# Designing a nanobody against a DUF1330 domain protein

The target is a DUF1330 domain-containing protein from the bacterium *Maritimibacter*; the stretch used here may be just one domain of it. DUF marks a domain of unknown function.

Target sequence: MGYEIEMRLWVRPGEDAGFQDYGSRTVAIMARHGARLLDVARPDAVNGPQEILRLRFPSQEAFGAYREDPALAALSDLRARVVKKTEVTA

The site combines a helix with neighbouring strands. The helix offers Phe19, Gln20, Gly23, Ser24, Arg25, Val27, Ala28, Met30 and Ala31. The strands add Arg36, Leu37, Leu38, Val40, Glu51, Leu53 and Arg56, and the loops add Ala35 and Arg42. It is a greasy surface dotted with charge, mostly positive, with Glu51 as the acidic exception.

The binder is a nanobody, a single antibody domain that reaches its target mainly through three loops, CDR1 to CDR3. Both chains are numbered sequentially from their first residue.

Starting binder: QVQLQESGGGLVQAGGSLRLSCAASGYTYAILITGWYRQAPGKEREFVAAIEVDGSTNYADSVKGRFTISRDNAKNTVYLQMNSLKPEDTAVYYCAAETIYEDKRDYWGQGTQVTVSS

The two are predicted to dock like this:
Amino acid sequence: MGYEIEMRLWVRPGEDAGFQDYGSRTVAIMARHGARLLDVARPDAVNGPQEILRLRFPSQEAFGAYREDPALAALSDLRARVVKKTEVTA
Amino acid sequence: QVQLQESGGGLVQAGGSLRLSCAASGYTYAILITGWYRQAPGKEREFVAAIEVDGSTNYADSVKGRFTISRDNAKNTVYLQMNSLKPEDTAVYYCAAETIYEDKRDYWGQGTQVTVSS
């Protein structure tokens, strides 16, 4: 049910605390758009993502609205500082 | 998931102060709201204070001006600073978290005893 996505995140070296702050803020925004967390993994691979989230939004439109939320855009400087790379698959 | 552990309870004289800690572990980014609740013997559990990710706080009327909830994100810890304590504040204090996890259940700590002597 709903629109399921997987998000893989690579964290910049030395930015774990800032990434925690970024993660908390984005999870709160996702929740406002009805998202629920299905699972989280923190793989132990040197060159792989440090975090993998499985999420369910109520619809593809809800995910789109999340992506366009001005609150998310306001985090762009923080995101650039702490996140090296993001991959999203549906 | 998320685990919560309270600490800082104890015995204190009326008018005194105490600071409770709620340490979170596991996937703490999932936490949306962290709150404190208390239950005295023979009474129902009641809300004390809560803090949201954006820093917004809410307090029960009975503790406003005396208690302060705060958060240290670096330590994944929420605090309850309790000042001007009264004997009626005596209770087991519980930390609870609402999360983004699909299961919708609140997560609770084991509780910490606060006893205020007259």

Every structure and binding effect below is computed; plausible as they may be, none has been measured. Each candidate is compared with the baseline, meaning the best design so far.

## CDR1 over the helix and Glu51

If we swap in Tyr29→Phe, is the binder predicted to hold the target any differently? In the baseline, CDR1's Tyr29 touches the target's Phe19, Gln20, Gly23 and Glu51. Yes, it is predicted to lose hold, and by a large margin. Phe29 has no confidently modelled position, so contacts can't explain the drop. Losing the polar hydroxyl in partly polar surroundings may contribute. The baseline stays.

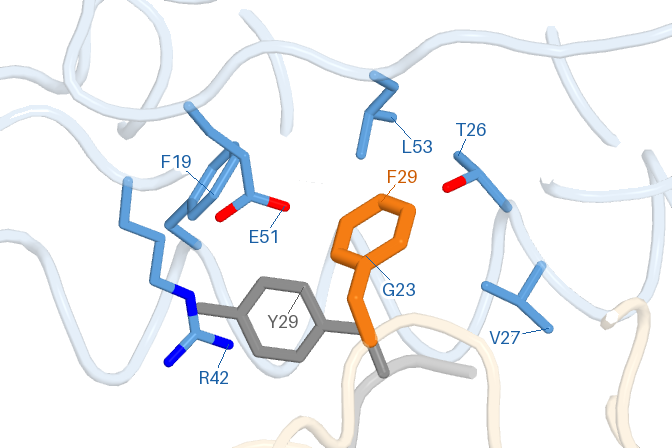
Tyr29→Phe near the target's Phe19, Gly23 and Glu51, with the old side chain in gray, the new one in orange and target residues in blue. These views use one predicted model apiece and draw its polar contacts as dashes; a bond that most other predictions lack is treated as absent in the text.

Should Tyr29→Trp + Val53→Arg be considered a predicted gain-of-binding candidate? Tyr29 has the contacts just described, while Val53 in CDR2 touches Ser24, Arg25 and Ala28. No, it is predicted to lose binding. Trp29 moves onto Ser24, Val27, Leu37, Val40 and Arg42, and Arg53 keeps only Ser24 and Ala28. The binder's Tyr27 loses Leu37 and Glu51, including its hydrogen bond to Glu51. The bulky Trp may be crowding Tyr27, but the pair can't be separated. The baseline is unchanged.

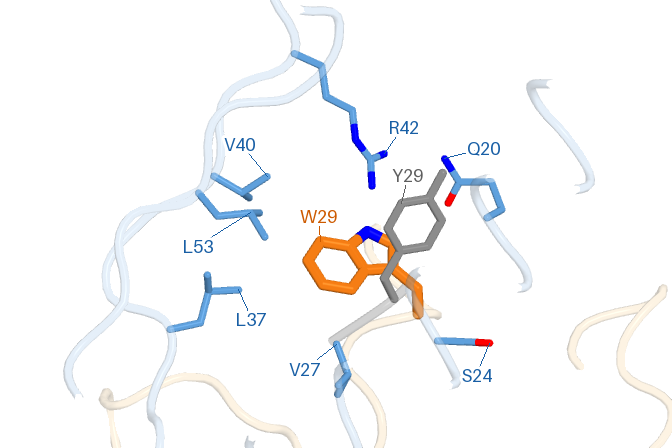
Tyr29→Trp beside the target's Ser24, Val27, Leu37, Val40 and Arg42.

Suppose Tyr27→Met + Thr28→Ile were present. Would this become a poorer binder, by prediction? Tyr27 touches Leu37, Val40, Arg42, Glu51 and Leu53 and hydrogen-bonds to Glu51; its neighbour Thr28 only grazes Gln20. No, a better one is expected. Met27 keeps just Val40 and Arg42, while Ile28 rests more fully on Gln20. Tyr29 gives up Phe19 and Gln20 but gains Ser24 and a hydrogen bond to Glu51, which may make up for the one lost at position 27. Which change helps is unresolved; both join the baseline.

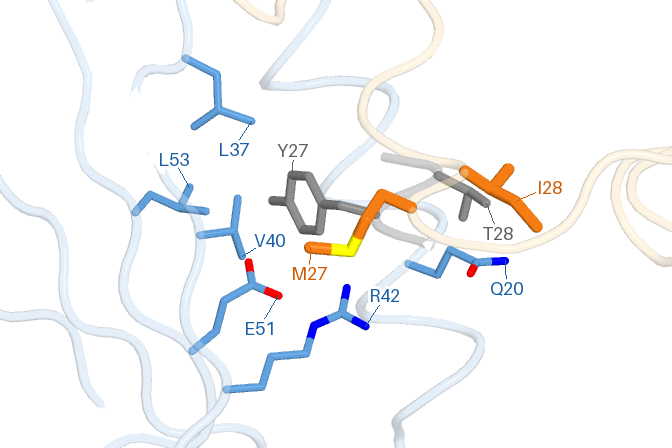
Tyr27→Met and Thr28→Ile, with the target's Gln20, Val40, Arg42 and Glu51.

Is predicted binding gained or reduced with Tyr29→Arg + Asp106→Tyr? Tyr29 now touches Gly23, Ser24, Val27, Glu51 and Leu53 and hydrogen-bonds to Glu51. Asp106, in CDR3, has no steady target contact. Gained. Arg29 stays on Gly23 and forms a salt bridge with Glu51, though it also sits near Arg42, a like charge. Tyr106 makes no steady contact either, so the opposite charges at Arg29 and Glu51 are the likelier source of the gain, though the pair leaves this unproven. Both changes carry forward.

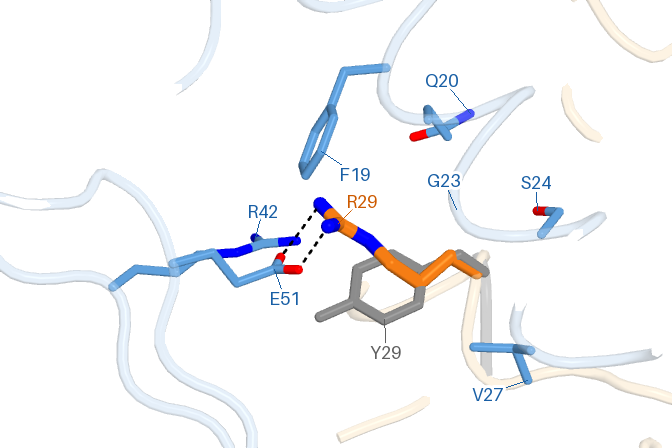
Tyr29→Arg among the target's Gly23, Arg42 and Glu51.

## CDR2, the end of CDR1 and the CDR3 core

If we swap in Val53→His, does the modelled binder hold on any differently? Val53 still touches Ser24, Arg25 and Ala28. Yes, it is predicted to lose hold. The His53 side chain hydrogen-bonds to the backbone of Ser24 and stays on Ala28, but leaves Arg25. Elsewhere, the binder's framework residue Asn76 loses its hydrogen bond to Gln20. A larger, more polar side chain seems to suit this small patch less well. Val53 stays.

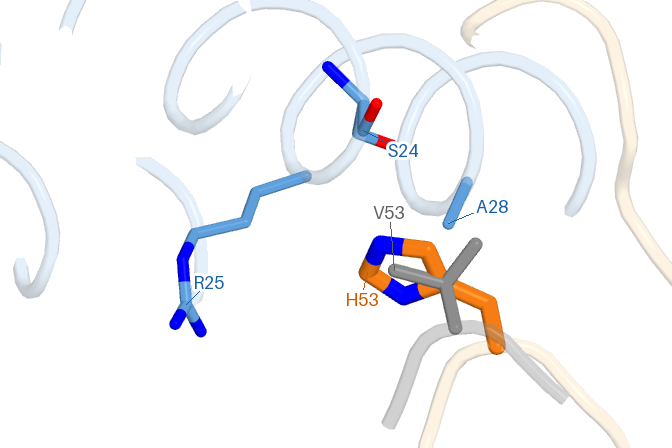
Val53→His over the target's Ser24, Arg25 and Ala28.

Should Arg29→Leu + Ile100→Leu count as a predicted gain of binding? Arg29 holds Gly23 and Glu51, with its salt bridge. Ile100, in CDR3, touches Val27, Ala31, Ala35, Arg36 and Leu37, and its backbone hydrogen-bonds with that of Leu37. No, a large loss is predicted. Neither leucine is placed with confidence, so the contacts offer no explanation. One certainty is that leucine, being uncharged, cannot form the salt bridge to Glu51. Neither change is kept.

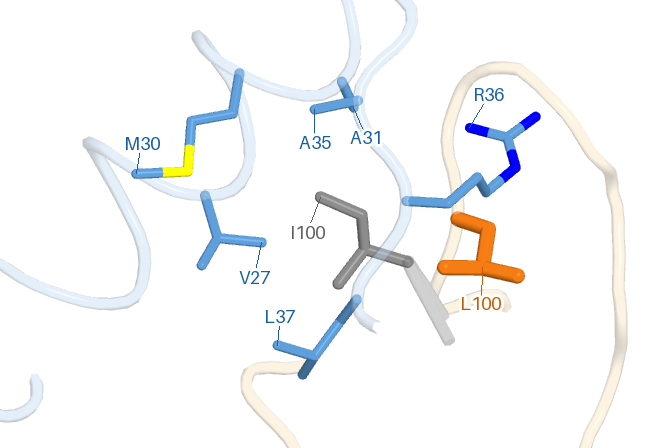
Ile100→Leu, laid onto the earlier design's pose, near the target's Val27, Ala31, Ala35 and Leu37.

Suppose Leu32→Tyr were present. Would this be expected to become a poorer binder? Leu32, at the end of CDR1, touches Val27, Ala28 and Ala31. Yes, a poorer one. Tyr32 keeps all three contacts, and the Arg29 side chain gains a hydrogen bond to the backbone of Gly23. But Val53 loses Ala28, and Ile100 trades Ala35 and Arg36 for Met30. The larger ring may be pushing its neighbours out of place. Leu32 stays.

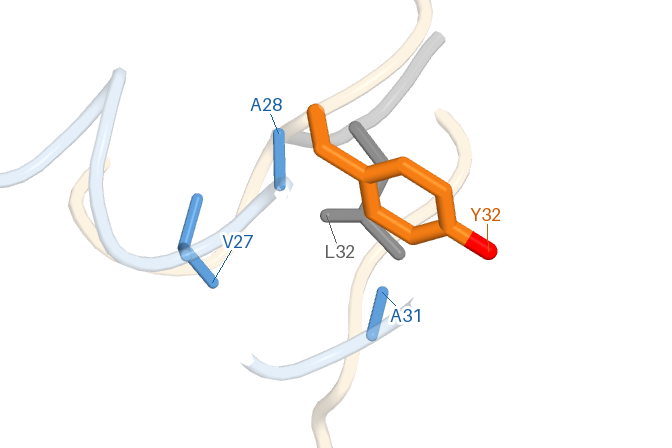
Leu32→Tyr on the target's Val27, Ala28 and Ala31.

Is computed binding gained or reduced with Ile100→Phe? Ile100 has the same CDR3 contacts as before. Reduced, and strongly. Yet Phe100 keeps every one of them, including the backbone pairing with Leu37, and adds Met30 and Leu55. Arg29 also reaches Val27, while Asn76 loses its hydrogen bond to Gln20. The contacts don't account for so large a drop; strain from the bulkier ring is only a guess. The baseline keeps Ile100.

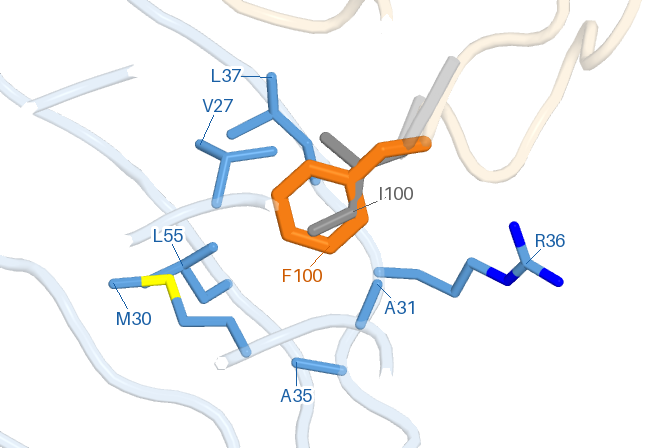
Ile100→Phe near the target's Val27, Met30, Leu37 and Leu55.

## Position 29 and its partners

If we swap in Arg29→Gly + Glu102→Gly, is the binder predicted to hold on any differently? Arg29 has its salt bridge to Glu51. Glu102, in CDR3, touches Arg36 and Leu38, forms a salt bridge with Arg56 and pairs backbone to backbone with Leu37. Yes, it loses much of its predicted hold. The whole pose shifts: Gly29 just brushes Val27, while the backbones of Thr99, Ile100, Tyr101 and Gly102 hydrogen-bond to Arg36. The pairing with Leu37 survives, but Val53 loses Ala28, and Ile100 loses Ala35 and Arg36. Losing both salt bridges is a plausible cause, with the blame unassigned. The baseline stands.

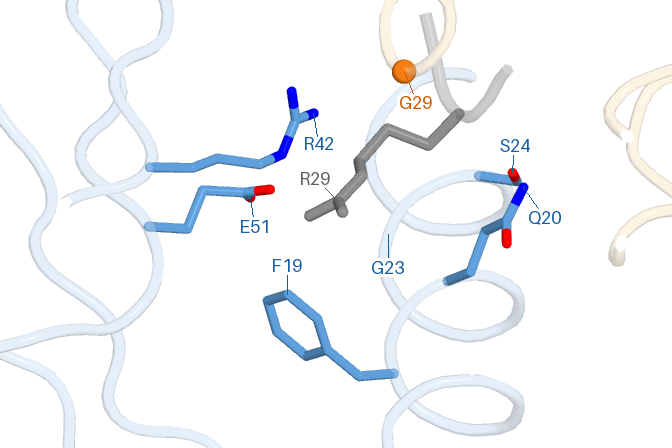
Arg29→Gly near the target's Gly23, Arg42 and Glu51.

Should Arg29→Asp be considered a predicted gain-of-binding candidate? It reverses the charge facing Glu51 and Arg42. No, binding is predicted to fall sharply. Asp29 does form a salt bridge, now with Arg42, but sits close to Glu51. Repulsion between those two acids probably outweighs the new attraction. Arg29 remains.

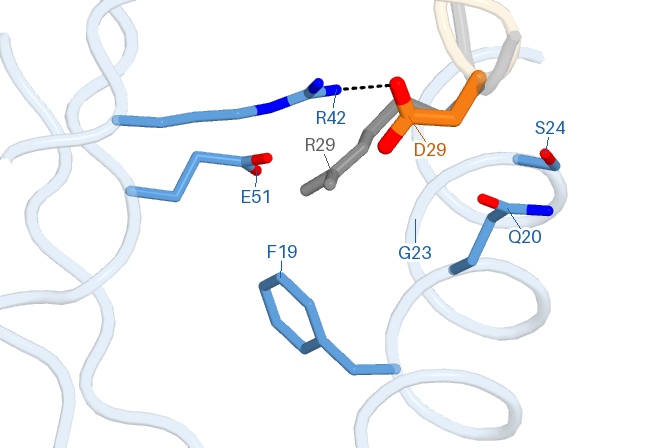
Arg29→Asp between the target's Arg42 and Glu51.

Suppose Arg29→Gln + Arg105→Tyr were present. Would the design be a poorer binder, by prediction? Arg29 has its usual contacts, and Arg105 in CDR3 lies against Arg36 despite the like charge. No, about as good as before. Gln29 touches Gln20 and Gly23 and hydrogen-bonds to Arg42, while Tyr105 only skims Arg36. Easing the crowding of positive charges may offset the lost salt bridge, though the pair could also hide opposing effects. The baseline keeps both arginines.

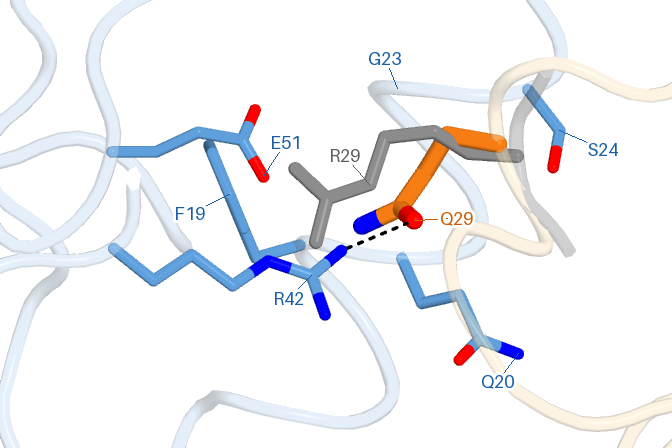
Arg29→Gln near the target's Gln20, Gly23, Arg42 and Glu51.

Is predicted binding gained or reduced with Arg29→Tyr + Val53→Leu? Arg29 bridges to Glu51; Val53 covers Ser24, Arg25 and Ala28. Reduced. Tyr29 touches Gly23, Ser24, Val27 and Glu51 and hydrogen-bonds to Glu51, whereas Leu53 holds only Ala28. The thinner contact at position 53 may matter, but this pair can't show it. Neither change is adopted.

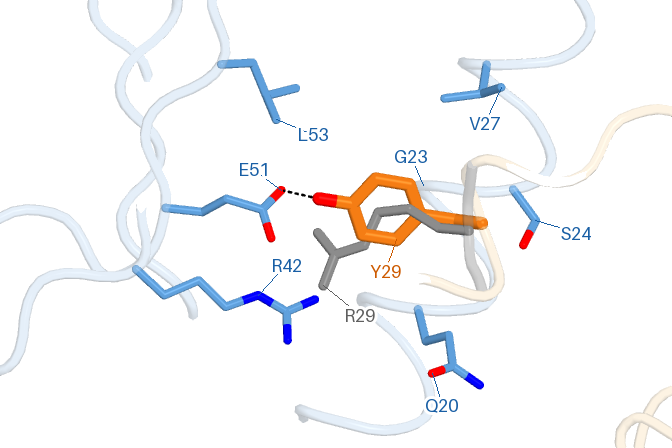
Arg29→Tyr with the target's Gly23, Ser24, Val27 and Glu51.

## The greasy core and Glu102

If we swap in Ile100→Leu + Tyr101→Val, does the modelled hold change? Ile100 has its five contacts and backbone pairing; Tyr101 touches Leu37 and Val40. Yes, it weakens. Leu100 keeps the pairing but only Val27 and Ala31, and Val101 scarcely meets Arg36 and Leu37. Met27 swaps Val40 for Leu37 and Asp39, the Arg29 side chain hydrogen-bonds to the backbone of Gly23, Val53 loses Ala28, and Asn76 loses its bond to Gln20. Valine's smaller size probably explains the thin contact at 101, though not necessarily the whole loss. The baseline stays.

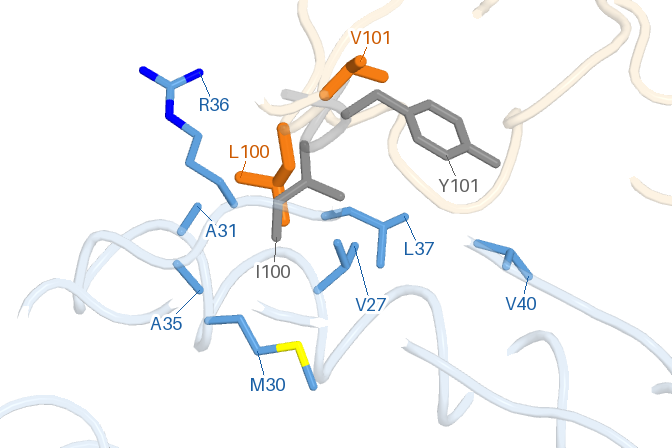
Ile100→Leu and Tyr101→Val near the target's Val27, Ala31, Leu37 and Val40.

Should Leu32→Asp be considered a predicted gain of binding? Leu32 sits on Val27, Ala28 and Ala31. No, a large loss is predicted. Asp32 merely grazes Ala31. Arg29 gains Leu53 and a side-chain hydrogen bond to the backbone of Gly23, while Ile100 loses Ala35. A charged group is a poor match for this nonpolar patch. Leu32 stays.

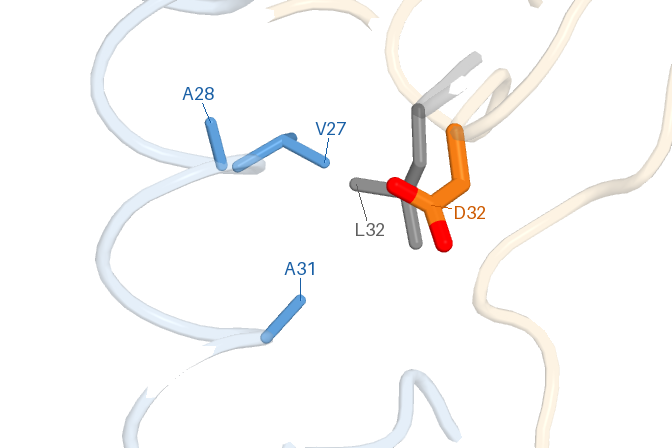
Leu32→Asp facing the target's Val27, Ala28 and Ala31.

Suppose Ala30→Leu + Glu102→Lys were present. Would a poorer binder be expected? Ala30 in CDR1 only skims Val27 and Leu37; Glu102 has its salt bridge to Arg56 and its contacts with Arg36, Leu37 and Leu38. Yes, a much poorer one. Leu30 settles on Leu37, and Lys102 keeps Leu38 and the backbone pairing, but the salt bridge is gone. A positive charge near Arg36 and Arg56 is a likely problem, though the pair isn't split. The baseline is unchanged.

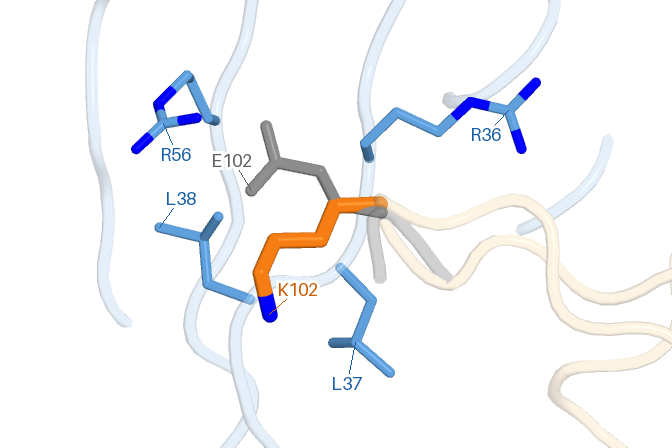
Glu102→Lys beside the target's Arg36, Leu38 and Arg56.

Is computed binding gained or reduced with Leu32→Lys? Leu32 has the same three nonpolar partners. Reduced, again by a wide margin. Lys32 barely reaches Ala31, Ile100 loses Ala35 and Arg36, and Asn76 loses its bond to Gln20, though Arg29 gains Leu53. As with aspartate, charge seems out of place here. Leu32 remains.

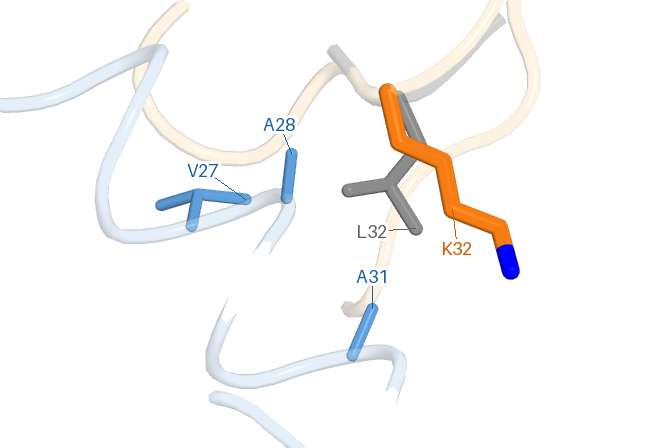
Leu32→Lys facing the target's Val27, Ala28 and Ala31.

If we swap in Val53→Leu alone, is the binder predicted to hold on differently? Val53 touches Ser24, Arg25 and Ala28. Yes, it loses hold badly. Leu53 has only faint contact with Ser24 and Ala28, and Asn76 loses its bond to Gln20. The slightly larger side chain apparently fits less well. Val53 stays.

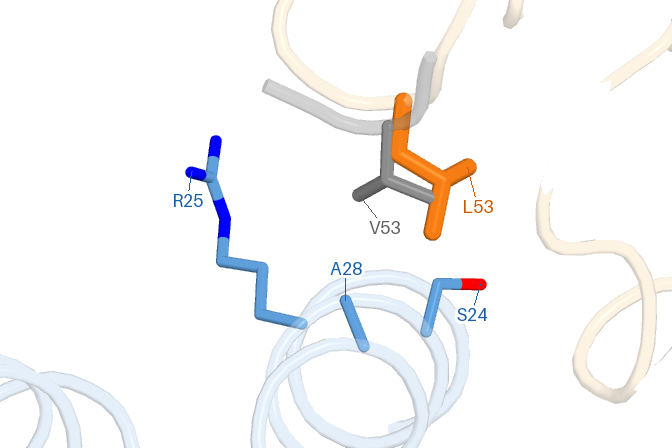
Val53→Leu over the target's Ser24, Arg25 and Ala28.

## Position 27 beside Glu51

Should Met27→Tyr be considered a predicted gain-of-binding candidate? Met27 touches Val40 and Arg42, and this change restores the starting residue. Yes, binding is predicted to improve. Tyr27 covers Leu37, Val40 and Glu51 and hydrogen-bonds to Glu51. Arg29 also gains contact and a hydrogen bond with Gln20, though it packs less against Glu51, and Asn76 loses its bond to Gln20. Tyrosine's mix of aromatic surface and polar hydroxyl plausibly suits this mixed spot. The change is kept.

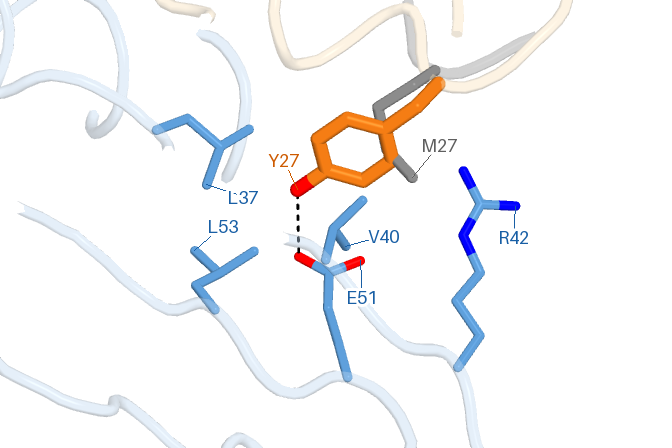
Met27→Tyr near the target's Leu37, Val40, Arg42 and Glu51.

## What this target wants from a binder

This last candidate is the best overall, predicted to bind far better than the start. It differs from the start by Thr28→Ile, Tyr29→Arg and Asp106→Tyr.

Final binder: QVQLQESGGGLVQAGGSLRLSCAASGYIRAILITGWYRQAPGKEREFVAAIEVDGSTNYADSVKGRFTISRDNAKNTVYLQMNSLKPEDTAVYYCAAETIYEDKRYYWGQGTQVTVSS

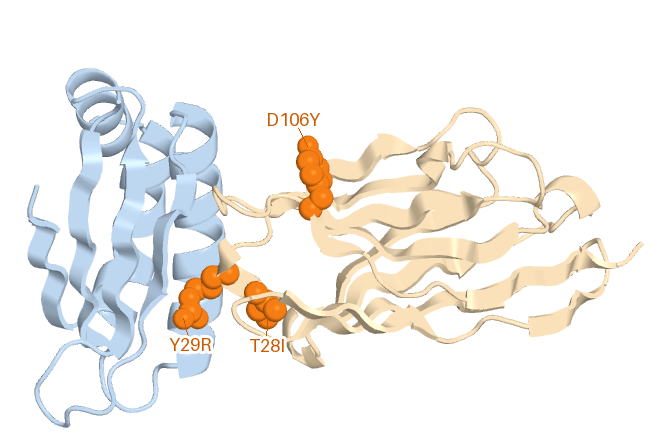
The whole final complex, with the target in pale blue, the binder in pale orange and the side chains that differ from the start as orange spheres.

The predictions favor a greasy core edged with well-placed charge. Position 32 wants leucine against Val27, Ala28 and Ala31: tyrosine is worse there, and either charge much worse. Position 53 wants compact valine, since histidine and leucine each do worse alone. At position 100, isoleucine looks best. Phenylalanine alone is far worse, while leucine fares poorly only in pairs, so its own effect is uncertain.

Around Glu51, the predictions favor arginine at 29 and tyrosine at 27. Aspartate at 29 is clearly disfavored, while glutamine, tested with a second change, comes out even. Glu102 appears useful facing Arg36 and Arg56, but its replacements were tested only in pairs. The same caution covers Tyr101, Ile28 and Tyr106, the last of which has no steady contact to explain any benefit.

What to avoid, then, is charge on the nonpolar helix patch, acid next to Glu51, and extra bulk where the fit is already close. More contacts alone are no guarantee: Phe100 gains them and is still predicted to bind far worse.